# Substitutions in a minibinder against an ArsR-family regulator

The target is an ArsR-family DNA-binding transcriptional regulator from the Terrabacteria group.

Target sequence: MEKKALDKDTLERITQTFKALGDPTRVRILTYLFDEEHSVGDISETLGLKQSTVSHQLKTLKQLRLVKSRRDGTTIHYSHDDAHVMRMLEQMISHVEHD

Starting binder sequence: SRPLSREERRRLRRLLRRARNDEPAAYSSEAEGREFLEVARALAESPEYRYYGRALEEAFLAAERARAQGDPRAERFFAAGIRILLRDLAAQQ

All structures, and all gains, losses and ties in binding, are computed rather than measured.

## 1. Y51→E + A62→Q

In helix 3 of the starting binder, the first reference, Y51 lies against target K8, L11 and E12, and A62 grazes target F18. Versus the reference, the mutant is predicted to bind better, and it becomes the new reference.

E51 keeps the same neighbours despite sharing the negative charge of target E12, and Q62 hydrogen-bonds to the backbone of target F18. The gain cannot be assigned to either substitution alone.

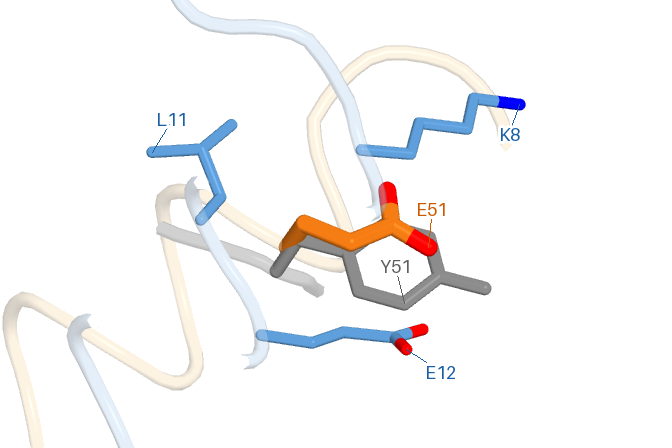
Y51→E beside target K8, L11 and E12, with the old side chain gray, the new one orange and target residues blue. Dashes in these pictures mark polar contacts in a single prediction; the text counts only contacts that most of the models share.

## 2. G81→I + D88→V

In binder helix 4, G81 lightly touches target F18, M88 and M92, and D88 rests on target L6. Computationally, the mutant binds far less favorably than the reference and is discarded.

The binder docks differently, with I81 near target L21 and V27, and V88 against target G22. The original arrangement may lack room for isoleucine, or may depend on D88.

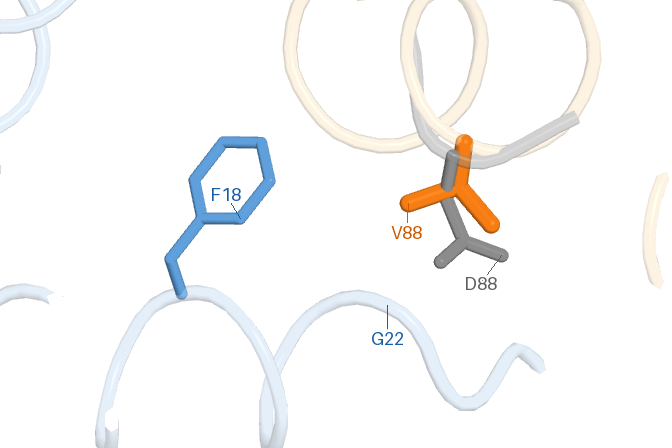
D88→V with target F18 and G22, the old binder superimposed on the new pose.

## 3. E58→D

Binder E58, in helix 3, lies across target T15, F18 and K19. E58→D greatly weakens predicted binding, so the reference stands.

The mutant cannot be placed reliably on the target. Aspartate keeps the charge but is one methylene shorter, which suggests that reach matters here.

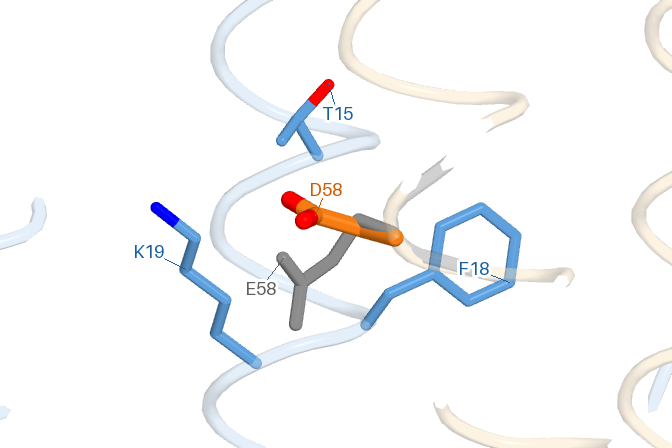
E58→D with target T15, F18 and K19.

## 4. E51→D + A91→M

Binder E51 contacts target K8, L11 and E12, while A91 in helix 4 has no persistent partner on the target. Versus the reference, the mutant is predicted to bind about equally well, and it is not carried forward.

D51 packs only against target L11 and stays near the like charge of E12, while M91 remains unengaged. Position 51 appears to tolerate a shorter acid.

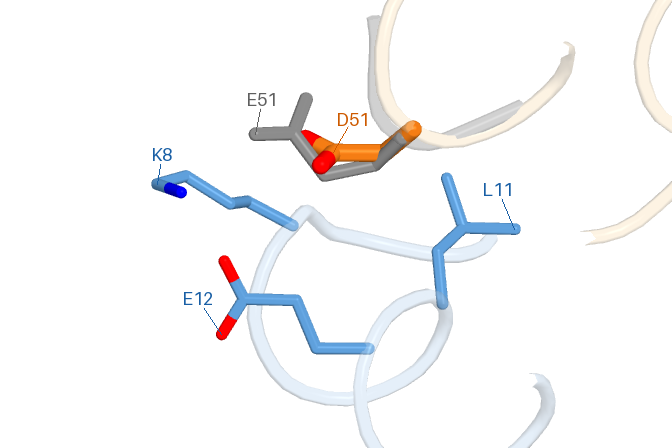
E51→D with target K8, L11 and E12.

## 5. R83→E

Binder R83, in helix 4, only brushes target H95. Computationally, the mutant binds comparably to the reference, which is retained.

E83 makes no lasting contact with the target. The position is probably too peripheral for a charge reversal to matter.

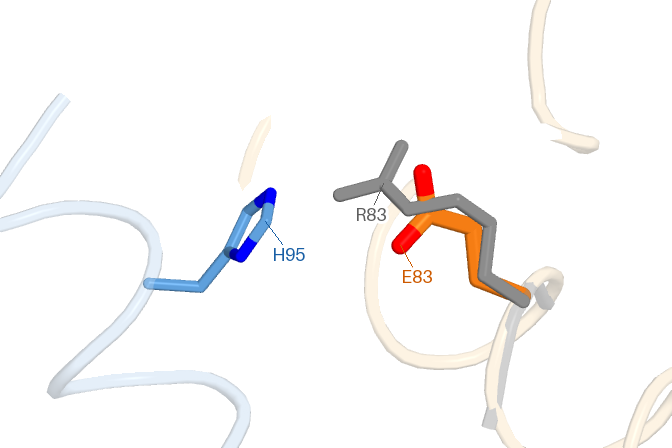
R83→E with target H95.

## 6. R54→Y + E58→K

In binder helix 3, R54 grazes target T15, and E58 spans target T15, F18 and K19. R54→Y + E58→K weakens predicted binding and is dropped.

Y54 remains marginal, and K58 keeps target F18 and K19 but loses T15. A positive charge beside target K19 is a plausible cost, although the tyrosine may also contribute.

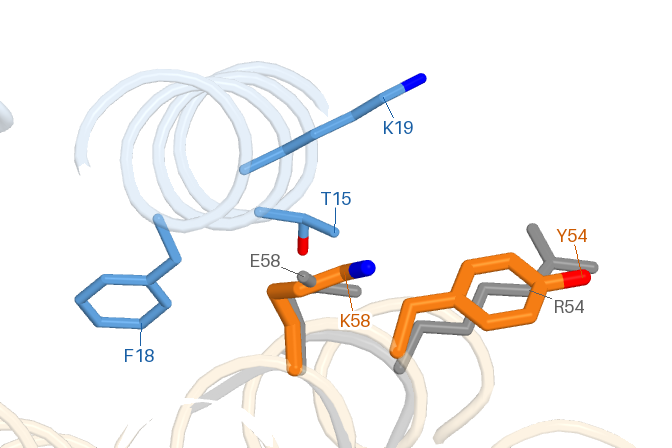
R54→Y + E58→K with target T15, F18 and K19.

## 7. R73→Y

Binder R73, in helix 4, rests on target V96. Versus the reference, R73→Y is predicted to bind better, and the mutant takes its place.

Y73 contacts both target V27 and V96. Binder R65 now meets target G22 and hydrogen-bonds to its backbone, and binder R76 replaces F77 against target V96. The aromatic ring likely suits these valines, on separate target helices, better than a flexible charged chain does.

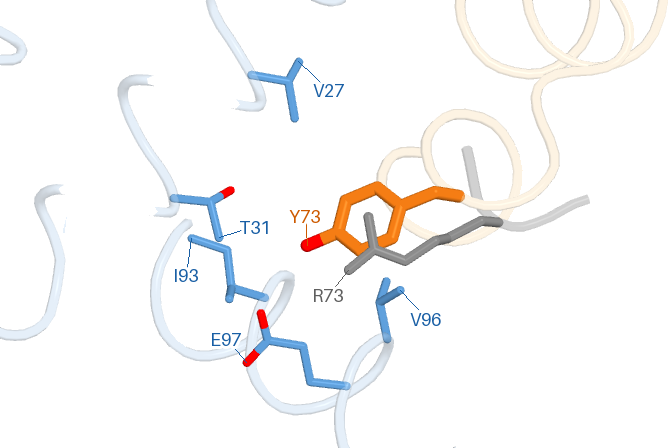
R73→Y with target V27, T31, I93, V96 and E97.

## 8. Q62→A

Binder Q62 hydrogen-bonds to the backbone of target F18. Computationally, the binder carrying Q62→A binds comparably to the reference, and Q62 stays.

A62 only skims target F18, and binder E58 and R65 lose their contacts with target F18 and G22, respectively. Binder Y73 gains target T31, and F78 gains target V27. Either the lost hydrogen bonds are worth little or the new packing offsets them.

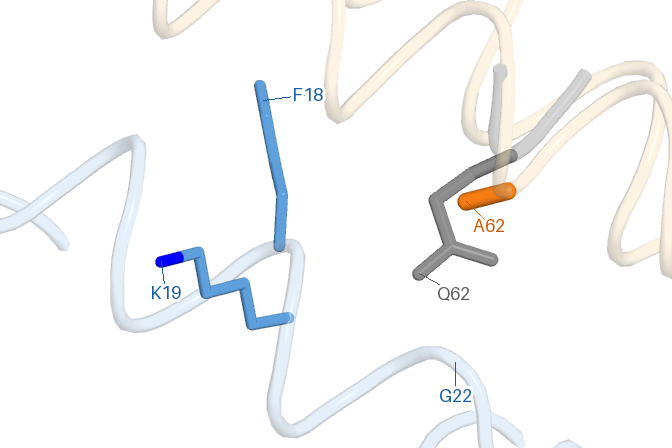
Q62→A with target F18, K19 and G22.

## 9. Q62→L + Y73→R

Binder Q62 bonds to the target F18 backbone, and Y73 bridges target V27 and V96. Q62→L + Y73→R weakens modelled binding, leaving the reference unchanged.

L62 trades the hydrogen bond for packing against target F18, and R73 reaches only target V96. Given mutant 7, losing the tyrosine is the likelier cause, though leucine is not tested alone.

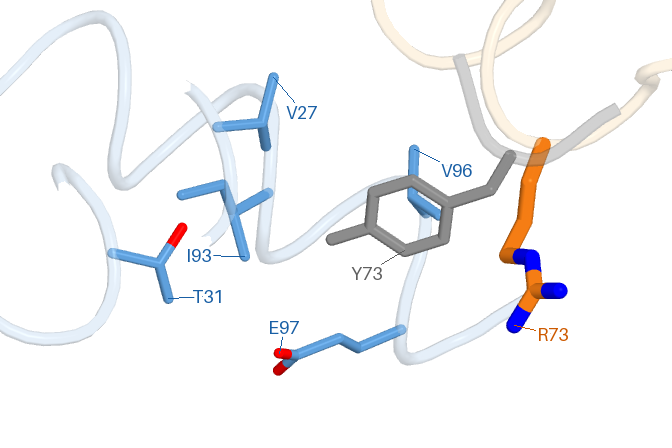
Y73→R with target V27, T31, I93, V96 and E97.

## 10. R54→Q + A55→G

Binder R54 lightly touches target T15, and A55 makes a backbone hydrogen bond with the same threonine. Versus the reference, the mutant is predicted to bind worse and is set aside.

Both contacts persist, so they do not explain the decline. Elsewhere, binder R65 packs less against target G22, and F77 gains target L89. Glycine may destabilize helix 3, but its effect is not isolated.

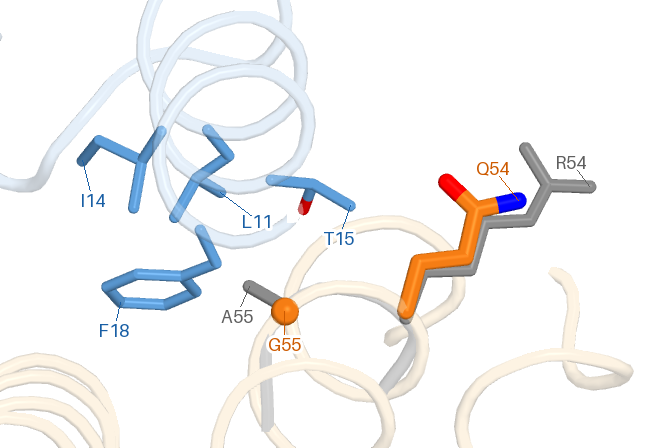
R54→Q + A55→G with target L11, I14, T15 and F18.

## 11. Y73→I

Binder Y73 sits against target V27 and V96. Computationally, the mutant binds less favorably than the reference, so tyrosine is kept.

I73 scarcely reaches target V96 and misses V27, and binder R65 loses its hold on target G22. Hydrophobicity alone seems insufficient without the length and flat face of the ring.

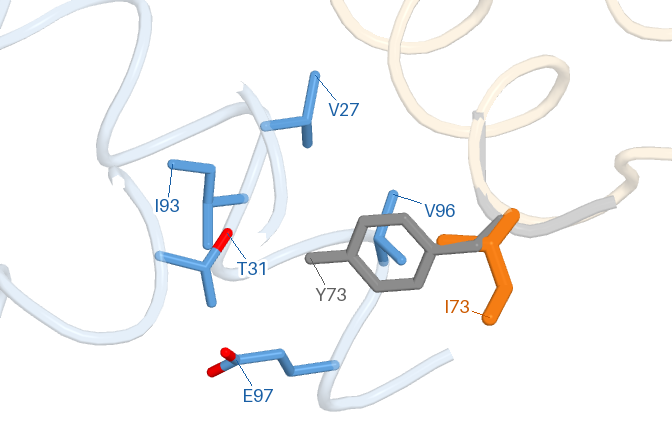
Y73→I with target V27, T31, I93, V96 and E97.

## 12. Y52→I + F78→L

Binder Y52, in helix 3, contacts target L11, and F78, in helix 4, contacts target F18 and L21. Y52→I + F78→L sharply weakens predicted binding and is rejected.

The new residues keep those partners, but binder A55, Q62 and R65 lose their hydrogen bonds with target T15, F18 and G22, respectively. Replacing the rings with smaller side chains may shift helix 3, and either substitution could be responsible.

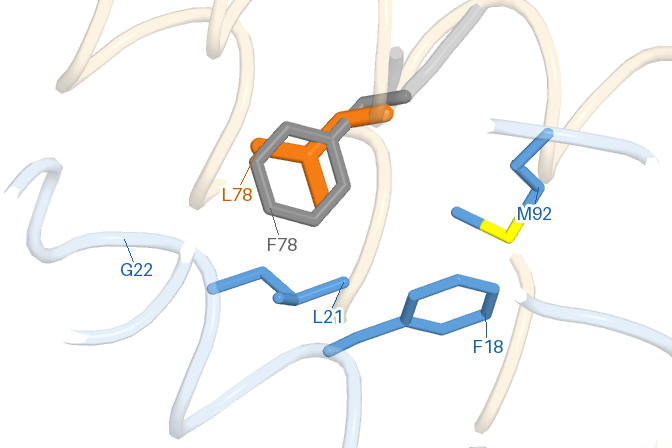
F78→L with target F18, L21, G22 and M92.

## 13. I84→P

Binder I84, within helix 4, nestles against target M88, Q91 and M92. Versus the reference, I84→P is predicted to bind far worse and is not kept.

P84 retains only a glancing contact with target M88. Binder L85 also loses target F18, and R65 loses target G22. Proline lacks the backbone NH that a helix needs, so it probably distorts helix 4 as well as removing hydrophobic surface.

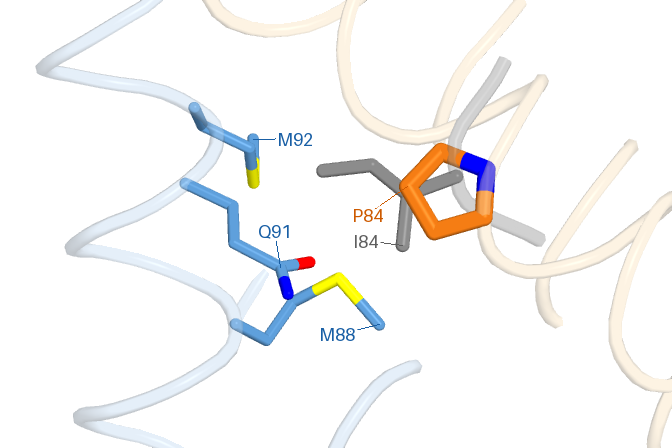
I84→P with target M88, Q91 and M92.

## 14. D22→N + A74→M

Neither binder D22, in a loop, nor A74, in helix 4, touches the target consistently. Computationally, the mutant binds more favorably than the reference and replaces it.

M74 reaches target P24 and V27, while N22 stays unengaged. Binder F77 gains target V27 and F78 gains target G22, although binder R65 and L85 lose some packing. Methionine plausibly extends the hydrophobic interface, but a contribution from N22 is not excluded.

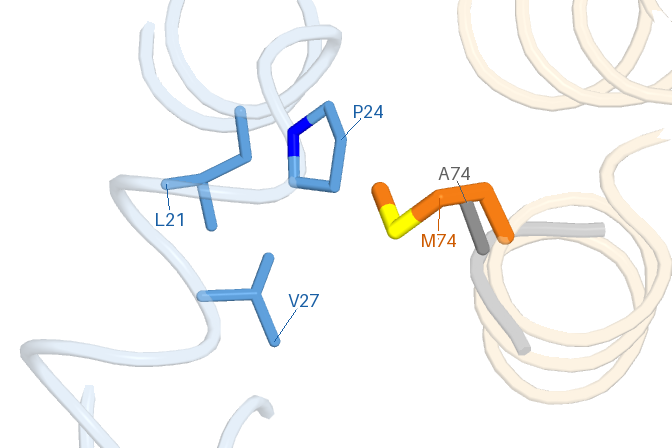
A74→M with target L21, P24 and V27.

## 15. Q62→Y + M74→L

Binder Q62 bonds to the backbone of target F18, and M74 covers target P24 and V27. Q62→Y + M74→L weakens computed binding, and the reference stands.

Y62 lies against target F18, K19 and G22 without the hydrogen bond, and L74 keeps the partners of methionine. Tyrosine may be too bulky here, or branched leucine may fit less closely than flexible methionine.

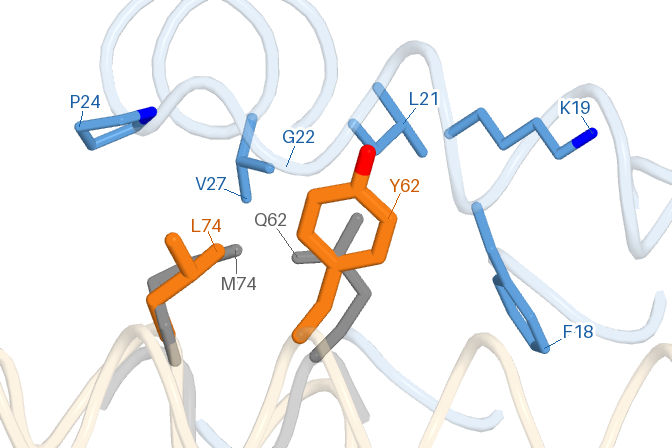
Q62→Y + M74→L with target F18, K19, L21, G22, P24 and V27.

## 16. A59→W

Binder A59, in helix 3, sits against target F18. Versus the reference, A59→W is predicted to bind far worse, so alanine remains.

No reliable bound arrangement emerges. A space that accommodates a methyl group probably cannot accept an indole ring.

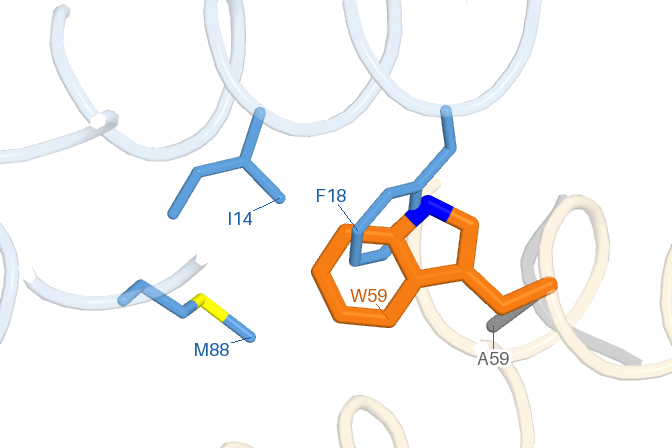
A59→W with target I14, F18 and M88, the mutant superimposed on the reference pose.

## 17. R76→S + F77→Y

In binder helix 4, R76 contacts target V96 and hydrogen-bonds to its backbone, and F77 sits among target L21, V27, M92 and I93. Computationally, the mutant binds far less favorably than the reference and is discarded.

S76 still touches target V96 but loses the hydrogen bond. Y77 loses target V27, and binder F78 loses target G22. The cost may come from placing a hydroxyl in a nonpolar pocket, from removing the arginine, or from both.

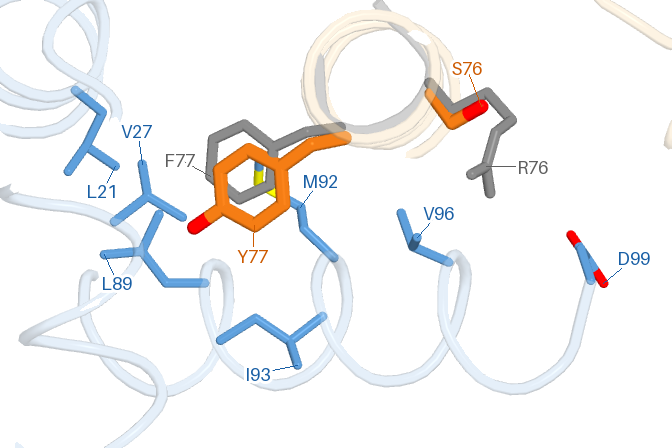
R76→S + F77→Y with target L21, V27, M92, I93 and V96.

## 18. S28→G + Y52→F

Binder S28, in a loop, has no stable target contact, and Y52 rests on target L11. S28→G + Y52→F improves predicted binding, and both substitutions are adopted.

F52 keeps target L11, G28 stays off the interface, and binder Y73 gains a hydrogen bond to target E97. A ring without a hydroxyl may suit the leucine better, or glycine may relax the loop, but the unchanged local contacts do not settle this.

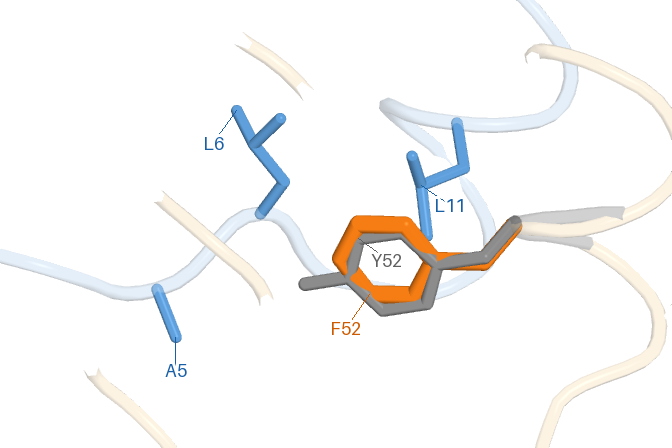
Y52→F with target A5, L6 and L11.

## Final design and target preferences

Mutant 18 is the best design overall. It carries D22→N + S28→G + Y51→E + Y52→F + A62→Q + R73→Y + A74→M and is predicted to bind far better than the starting binder, with a confidently modelled interface.

Final binder sequence: SRPLSREERRRLRRLLRRARNNEPAAYGSEAEGREFLEVARALAESPEYREFGRALEEAFLQAERARAQGDPYMERFFAAGIRILLRDLAAQQ

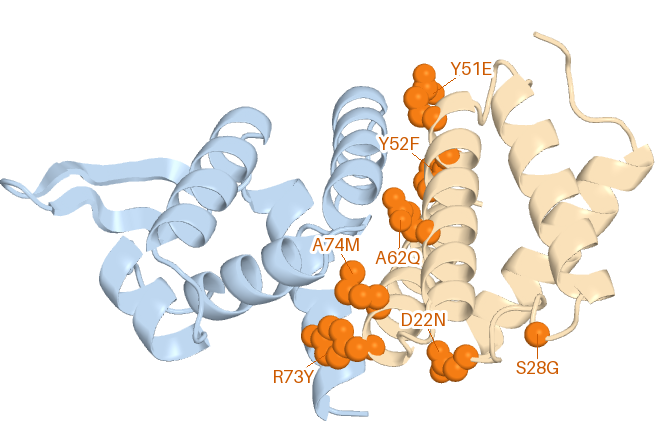
The final complex, with the target pale blue, the binder pale orange and side chains that differ from the start as orange spheres.

The predictions favor a largely hydrophobic face on binder helices 3 and 4. On helix 4, F77 and F78 cover the surface formed by target F18, L21, V27, M92 and I93, and I84 meets target M88, Q91 and M92. Tyrosine at 73, near target V96 and E97, is preferred to arginine or isoleucine and is the only improvement shown by a lone substitution. The best design also places methionine at 74, against target P24 and V27, and keeps R76 and D88.

On helix 3, the predictions favor an aromatic ring at 52 against target L11, glutamate at 58 beside target K19, and a small residue at 59 against target F18. Position 51 accepts either acid, and 62 accepts glutamine or alanine. Peripheral positions 83 and 91 on helix 4 also appear tolerant.

The predictions argue against aspartate at binder position 58, tryptophan at 59 and proline at 84. They also disfavor glycine at 55, lysine at 58, tyrosine at 77, leucine at 78 and isoleucine at 81, though less certainly, because each of these appears only alongside a second substitution.